Refining a nanobody against a MarR family regulator

The target is a winged helix-turn-helix transcriptional regulator of the MarR family, from Gammaproteobacteria.

Target sequence: MTAFHYSPSLLEQIGDVCTQVNLSYAVFAKNHQMNANELAIFYTLWTQEQATQKYIADKYHLAKQTINTLCKRFEVDGLITSIISQNDKREKIISLTDKGKAFAKPIIETLLNLEQKIIDEFGGERMLLLLKEMQDLQTLMANHLEQ

Starting nanobody, the binder: DVQLVESGGGLVQAGGSLRVSCAASGRLFSDVHMGWFRQAPGKEREFVAAIQPEQDFTYYADSVKGRFTISRDSAKNTVYLQMNSLKPEDTAVYYCAAFFDIRAARENKLDEALYWGQGTQVTVSS

This is the structural model for those sequences.
């Protein structure tokens, strides 16, 4: 047999590994007394200073109601503020308050430092190649699975 | 690989205007900021401006607010810095950069840049 055949279990295994990566972030979040969705909000607001709720929901594939409920709670707790976008009155632009920055800084900077350590140990060029290959795979999967 | 290529630098008189551009080749994620740093002779490279390409939020150093405007053309994968009311202290090499963490960019944590351009010289004469 001169042709090689790779089974669909390779895509299932890639999916399983991606799930395990997300679970590692959920464990980090739990160790800091939050869930993965809450971590995603603080991570985004720390690294981008402001974001719309729509952007966060779309990026993390979360329901709009889920993000809105979390943001309302954080606003009551004085951790974020929100304003209505002048470009689209249906959009809320959220950002960290000074209290929110003090809360998020130790958590998010720890995470960013750990992420850098992982990249350094894995290898930056190796990580870039992995990223390229995953993007190509995603394009193929979208073309065939999302019709 | 992403490559950032600046253009549009030159010599201009004080009070004048200049537009520099940065073309990105390759694929940047929607949460990566593109922007500008500058380095005057004998000084450290410092943050100037950035734009978040998905949401179009913009960020400026205090020294350039009101005079500089950053914008993008998503069709050309290009970011522009319109520099008005130029002063001799704006003389520098202007570098395009890509950053994930905008706070790191604004704090001049230069080693956290994902990518750097080669730089373009802007000279403002009195």

The target's site runs from Tyr43 to Lys59, taking in a loop from Glu49 to Thr52, and also includes Ile93 on a strand and a helical patch from Leu128 to Thr139. Both chains are numbered sequentially, without an antibody scheme. All structures and binding effects here come from model predictions, not experiments. Each round is compared with the working design, the best one so far.

Q: The binder's Glu112, in CDR3, has no steady contact with the target. What does E112Y do?

A: It is predicted to improve binding and enters the working design. Tyr112 makes no steady contact either, so the cause is unclear. Elsewhere some packing is lost, while the binder's Asp31 and Arg103 gain hydrogen bonds to the target's Tyr55 and Thr47.

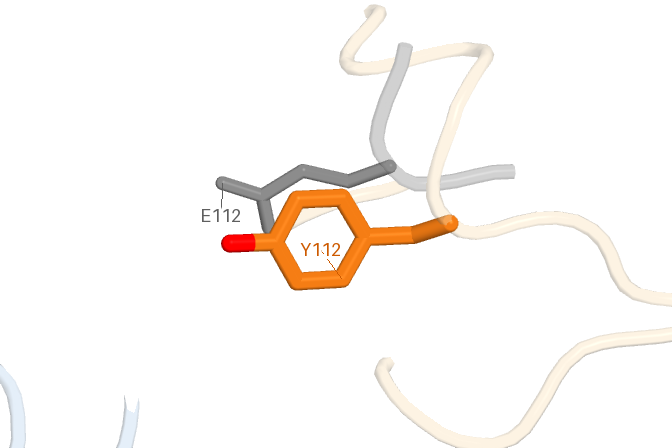
E112Y, with the old side chain gray and the new one orange; target residues, blue in close-ups, are too distant to appear. Throughout, dashed lines are the polar contacts of just the one model drawn; the text counts only contacts that most of the models share.

Q: Arg106, in CDR3, packs against the target's Glu49 and forms a salt bridge with it. How does R106Y fare?

A: Predicted binding is weaker, so arginine stays. Tyrosine packs on Glu49 and hydrogen-bonds to it, but a neutral hydroxyl probably cannot replace the attraction of opposite charges.

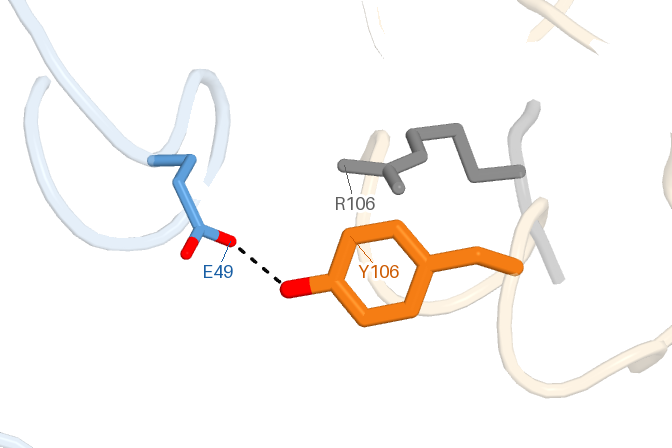
R106Y beside the target's Glu49.

Q: In CDR2, Phe57 rests on the target's Gln50, Ala51 and Ile93. What follows from F57T?

A: Predicted affinity falls sharply, and the change is dropped. Threonine reaches only Gln50, apparently being too small to cover the nonpolar surface of Ala51 and Ile93.

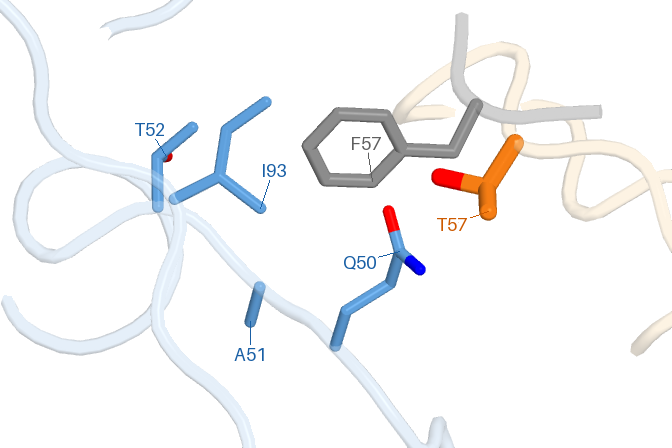
F57T with the target's Gln50, Ala51, Thr52 and Ile93.

Q: Glu54, also in CDR2, packs against the target's Tyr55. Does E54D make a difference?

A: Predicted binding is about the same, and glutamate remains. The shorter aspartate still meets Tyr55, suggesting that exact length matters little here.

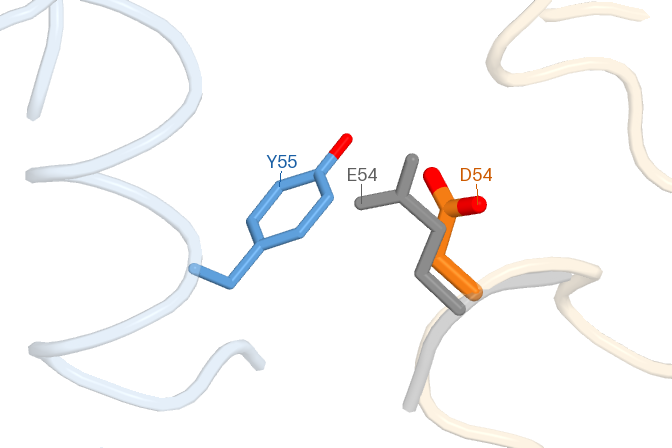
E54D next to the target's Tyr55.

Q: Phe29, in CDR1, lies against the target's Leu128, Leu131 and Gln135. What happens with F29Y?

A: The change is predicted to impair binding and is set aside. Tyrosine keeps Leu131 and Gln135 but loses Leu128. Its polar hydroxyl may be a poor match for this leucine-rich patch.

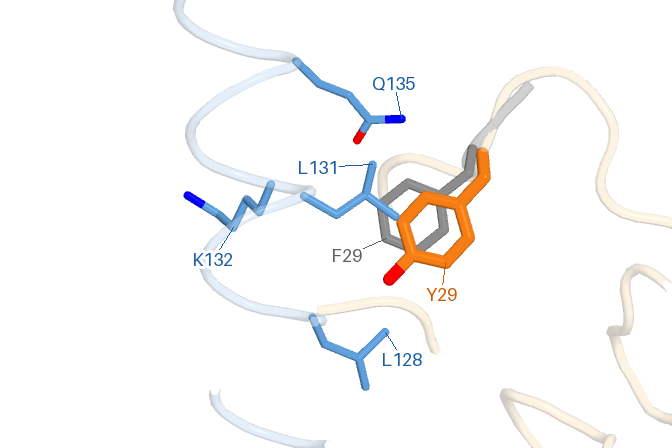
F29Y with the target's Leu128, Leu131, Lys132 and Gln135.

Q: The binder's Phe57 still spans the target's Gln50, Ala51 and Ile93. What about F57V?

A: Predicted affinity falls, so phenylalanine stays. Valine, like threonine, touches only Gln50. Being nonpolar seems insufficient without the reach of the ring.

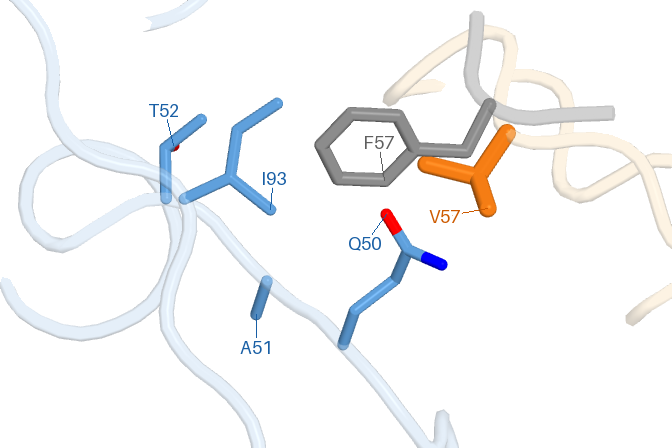
F57V with the target's Gln50, Ala51, Thr52 and Ile93.

Q: Asp31, in CDR1, packs on and hydrogen-bonds to the target's Tyr55, and forms a salt bridge with its Lys59. What is the effect of D31S?

A: Predicted binding is weaker, and aspartate is retained. Serine gives up those contacts for a backbone hydrogen bond to the target's Gln48, likely poor compensation for a carboxylate that serves both a hydroxyl and a positive charge.

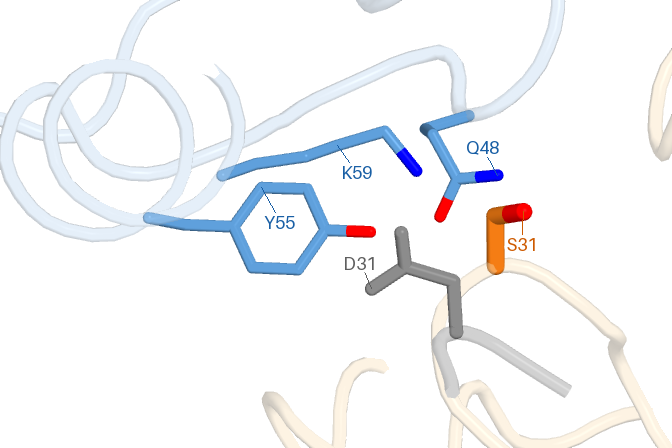
D31S with the target's Gln48, Tyr55 and Lys59.

Q: Pro53, in CDR2, has no lasting contact with the target. How does P53L turn out?

A: Predicted affinity rises, and Leu53 joins the working design. It has no lasting contact either, so the interface offers no explanation. Removing proline's backbone constraint might let the loop settle differently.

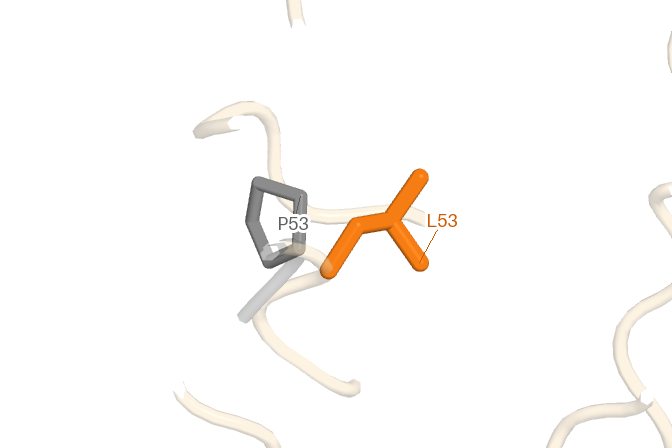
P53L, with no target residue near enough to draw.

Q: Arg103, in CDR3, packs on the target's Trp46 and hydrogen-bonds to the backbone of Trp46 and Thr47, though it sits near the like charge of the target's Lys101. What does R103N do?

A: It is predicted to impair binding greatly and is discarded. Asparagine keeps only the bond to the Trp46 backbone. Losing the packing and the Thr47 bond seems to outweigh any relief from charge repulsion.

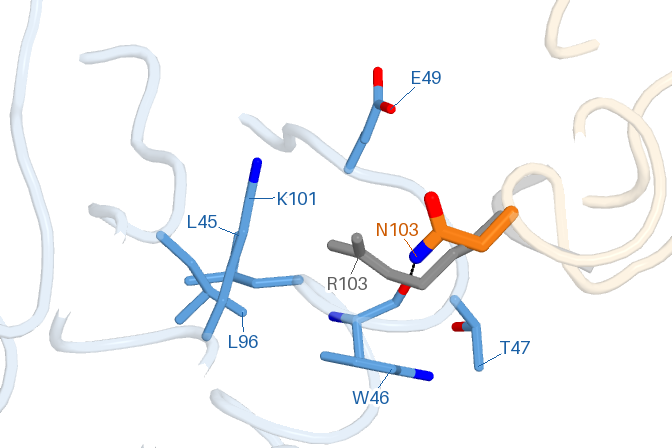
R103N with target residues including Trp46, Thr47, Glu49 and Lys101.

Q: With the binder's Arg103 still against the target's Trp46 and Thr47, how does R103F compare?

A: Predicted binding is weaker, so arginine stays again. Phenylalanine packs on Trp46 but makes neither hydrogen bond. The position appears to need both a long packing surface and hydrogen bonding, which arginine combines.

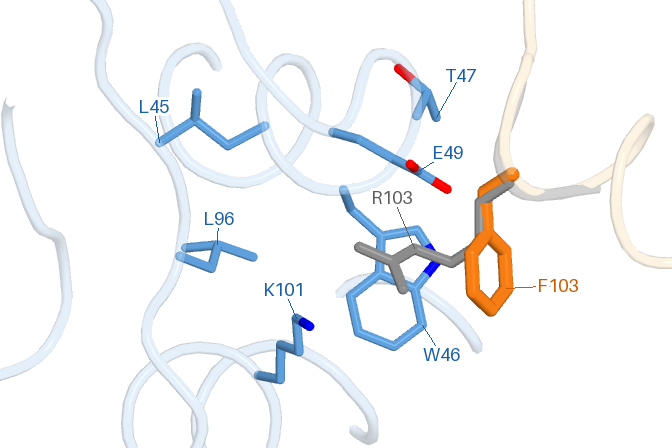
R103F with target residues including Trp46, Thr47, Glu49 and Lys101.

Q: Glu54 in CDR2 packs on the target's Tyr55, and Asp101 in CDR3 on its Thr47. What comes of E54K/D101Y?

A: Predicted binding is stronger, and both changes are carried forward. Lys54 still packs on Tyr55, while the binder's Tyr101 keeps Thr47 and adds packing and a hydrogen bond with the target's Tyr43. The broader contact may help, but neither change is tested alone, so the credit cannot be divided.

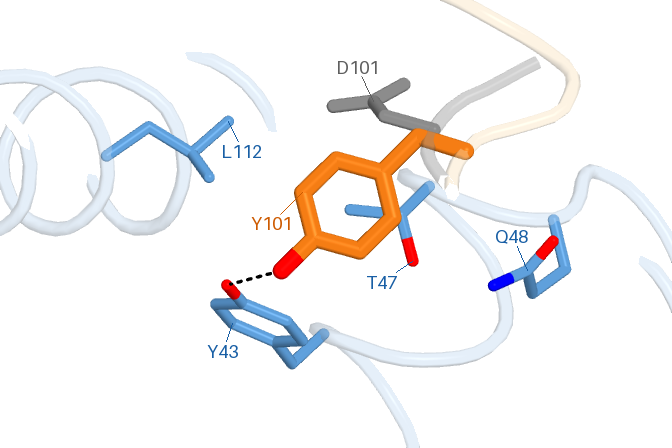
D101Y with the target's Tyr43, Thr47, Gln48 and Leu112.

Q: Phe100, in CDR3, hydrogen-bonds through its backbone to the target's Gln48. Does F100L matter?

A: Predicted affinity falls, and the change is left out. Leucine keeps that bond, but the binder's Phe29, Asp31 and Ile102 each lose a contact. The ring may help position the surrounding loops.

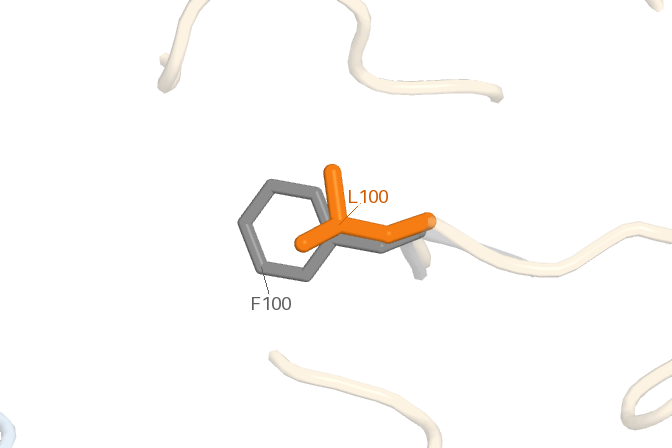
F100L, with no target residue close enough to show.

Q: What if the same Phe100, with its backbone bond to the target's Gln48, undergoes F100W?

A: This is predicted to impair binding, so phenylalanine remains. Tryptophan keeps the bond and reaches the target's Leu131, but the binder's Leu114 loses touch with the target's Leu128. Together with the leucine result, this suggests a space shaped for phenylalanine.

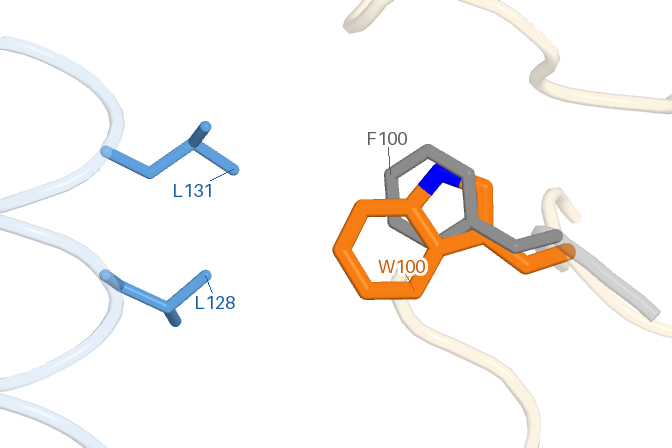
F100W near the target's Leu128 and Leu131.

Q: His33, in CDR1, packs against and hydrogen-bonds to the target's Gln48. How does H33N fare?

A: Predicted affinity is essentially unchanged, and histidine stays. Asparagine loses the packing but preserves the hydrogen bond, which may be the more useful part.

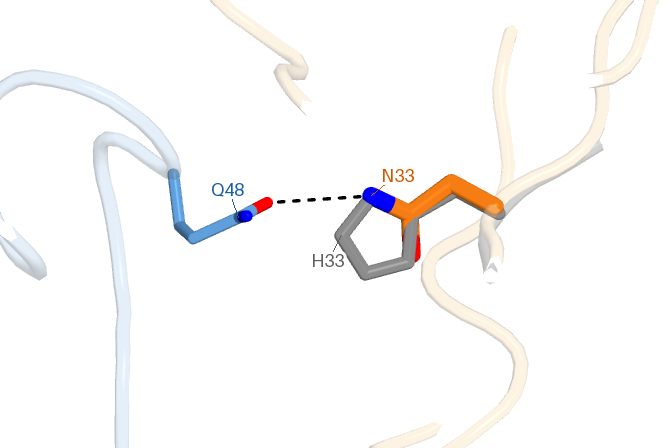
H33N beside the target's Gln48.

Q: The binder's Phe29 now covers the target's Leu128, Leu131, Lys132 and Gln135. What follows from F29S?

A: Predicted binding is weaker, and serine is not adopted. It makes no steady contact, and the binder's nearby Arg27 loses its hydrogen bond to the target's Thr139. As with tyrosine, the patch seems to prefer a wholly nonpolar ring.

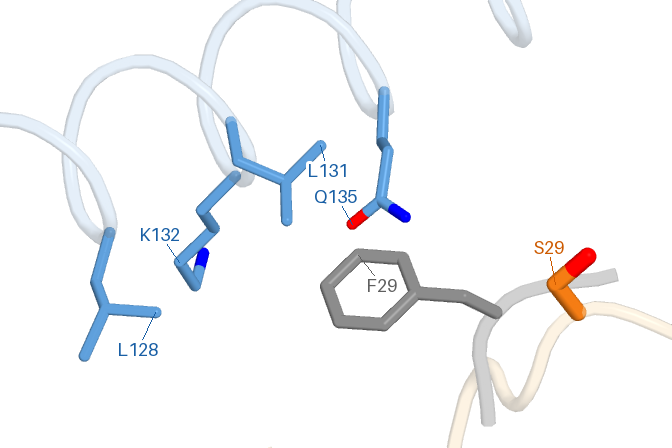
F29S with the target's Leu128, Leu131, Lys132 and Gln135.

Q: The binder's Tyr101 packs on the target's Tyr43 and Thr47 and hydrogen-bonds to Tyr43. What does Y101F do?

A: Predicted binding holds about level, and tyrosine is kept. Phenylalanine loses the hydrogen bond, retains the packing and also touches the target's Leu112. The hydroxyl seems dispensable, or the extra packing makes up for it.

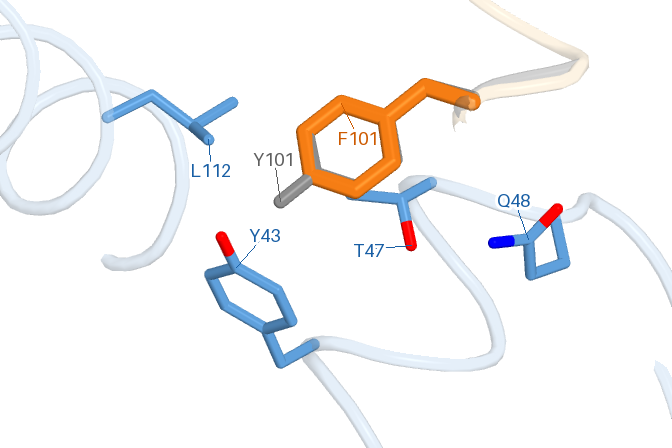
Y101F with the target's Tyr43, Thr47, Gln48 and Leu112.

Q: Gln52, in CDR2, hydrogen-bonds to the target's backbone at Gln48 and Gln50. What happens with Q52R?

A: Predicted affinity falls, so glutamine stays. Arginine bonds to Gln48 and packs on it and on the target's Tyr55, but the Gln50 bond disappears. The binder's His33, Lys54 and Gln55 also lose packing, which suggests crowding.

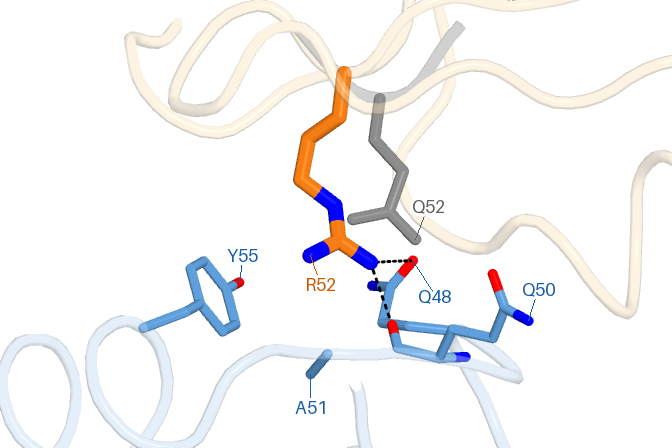
Q52R with the target's Gln48, Gln50, Ala51 and Tyr55.

The best design overall carries P53L/E54K/D101Y/E112Y. Its predicted binding is far stronger than at the start, and its interface is modelled with confidence.

Final sequence: DVQLVESGGGLVQAGGSLRVSCAASGRLFSDVHMGWFRQAPGKEREFVAAIQLKQDFTYYADSVKGRFTISRDSAKNTVYLQMNSLKPEDTAVYYCAAFFYIRAARENKLDYALYWGQGTQVTVSS

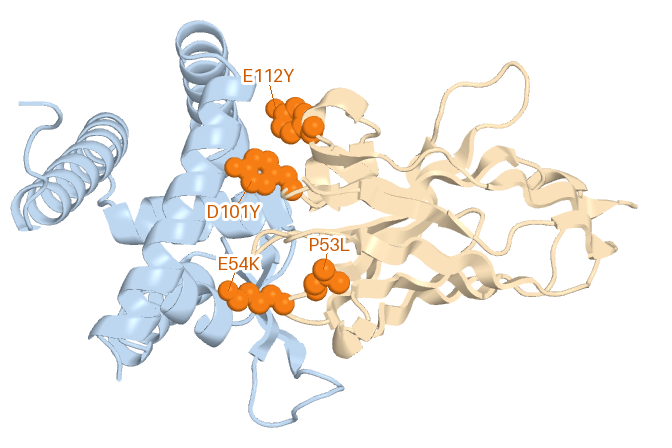
The final complex, with the target pale blue, the binder pale orange and the changed side chains as orange spheres.

For this target, the predictions favor phenylalanine at binder position 29, against the helical leucines, and at 57, across Ala51 and Ile93. They favor aspartate at 31 facing the target's Tyr55 and Lys59, arginine at 103 along its Trp46 and Thr47, and arginine at 106 opposite its Glu49. Around the target's Gln48, they favor the binder's Gln52 and Phe100.

Binder position 33 accepts histidine or asparagine, 101 accepts tyrosine or phenylalanine, and 54 appears tolerant. Leu53 and Tyr112 are favored without steady target contact. The predictions argue against shrinking the side chains at 57 and 103, making 29 polar, removing the charges at 31 and 106, resizing 100, or placing arginine at 52.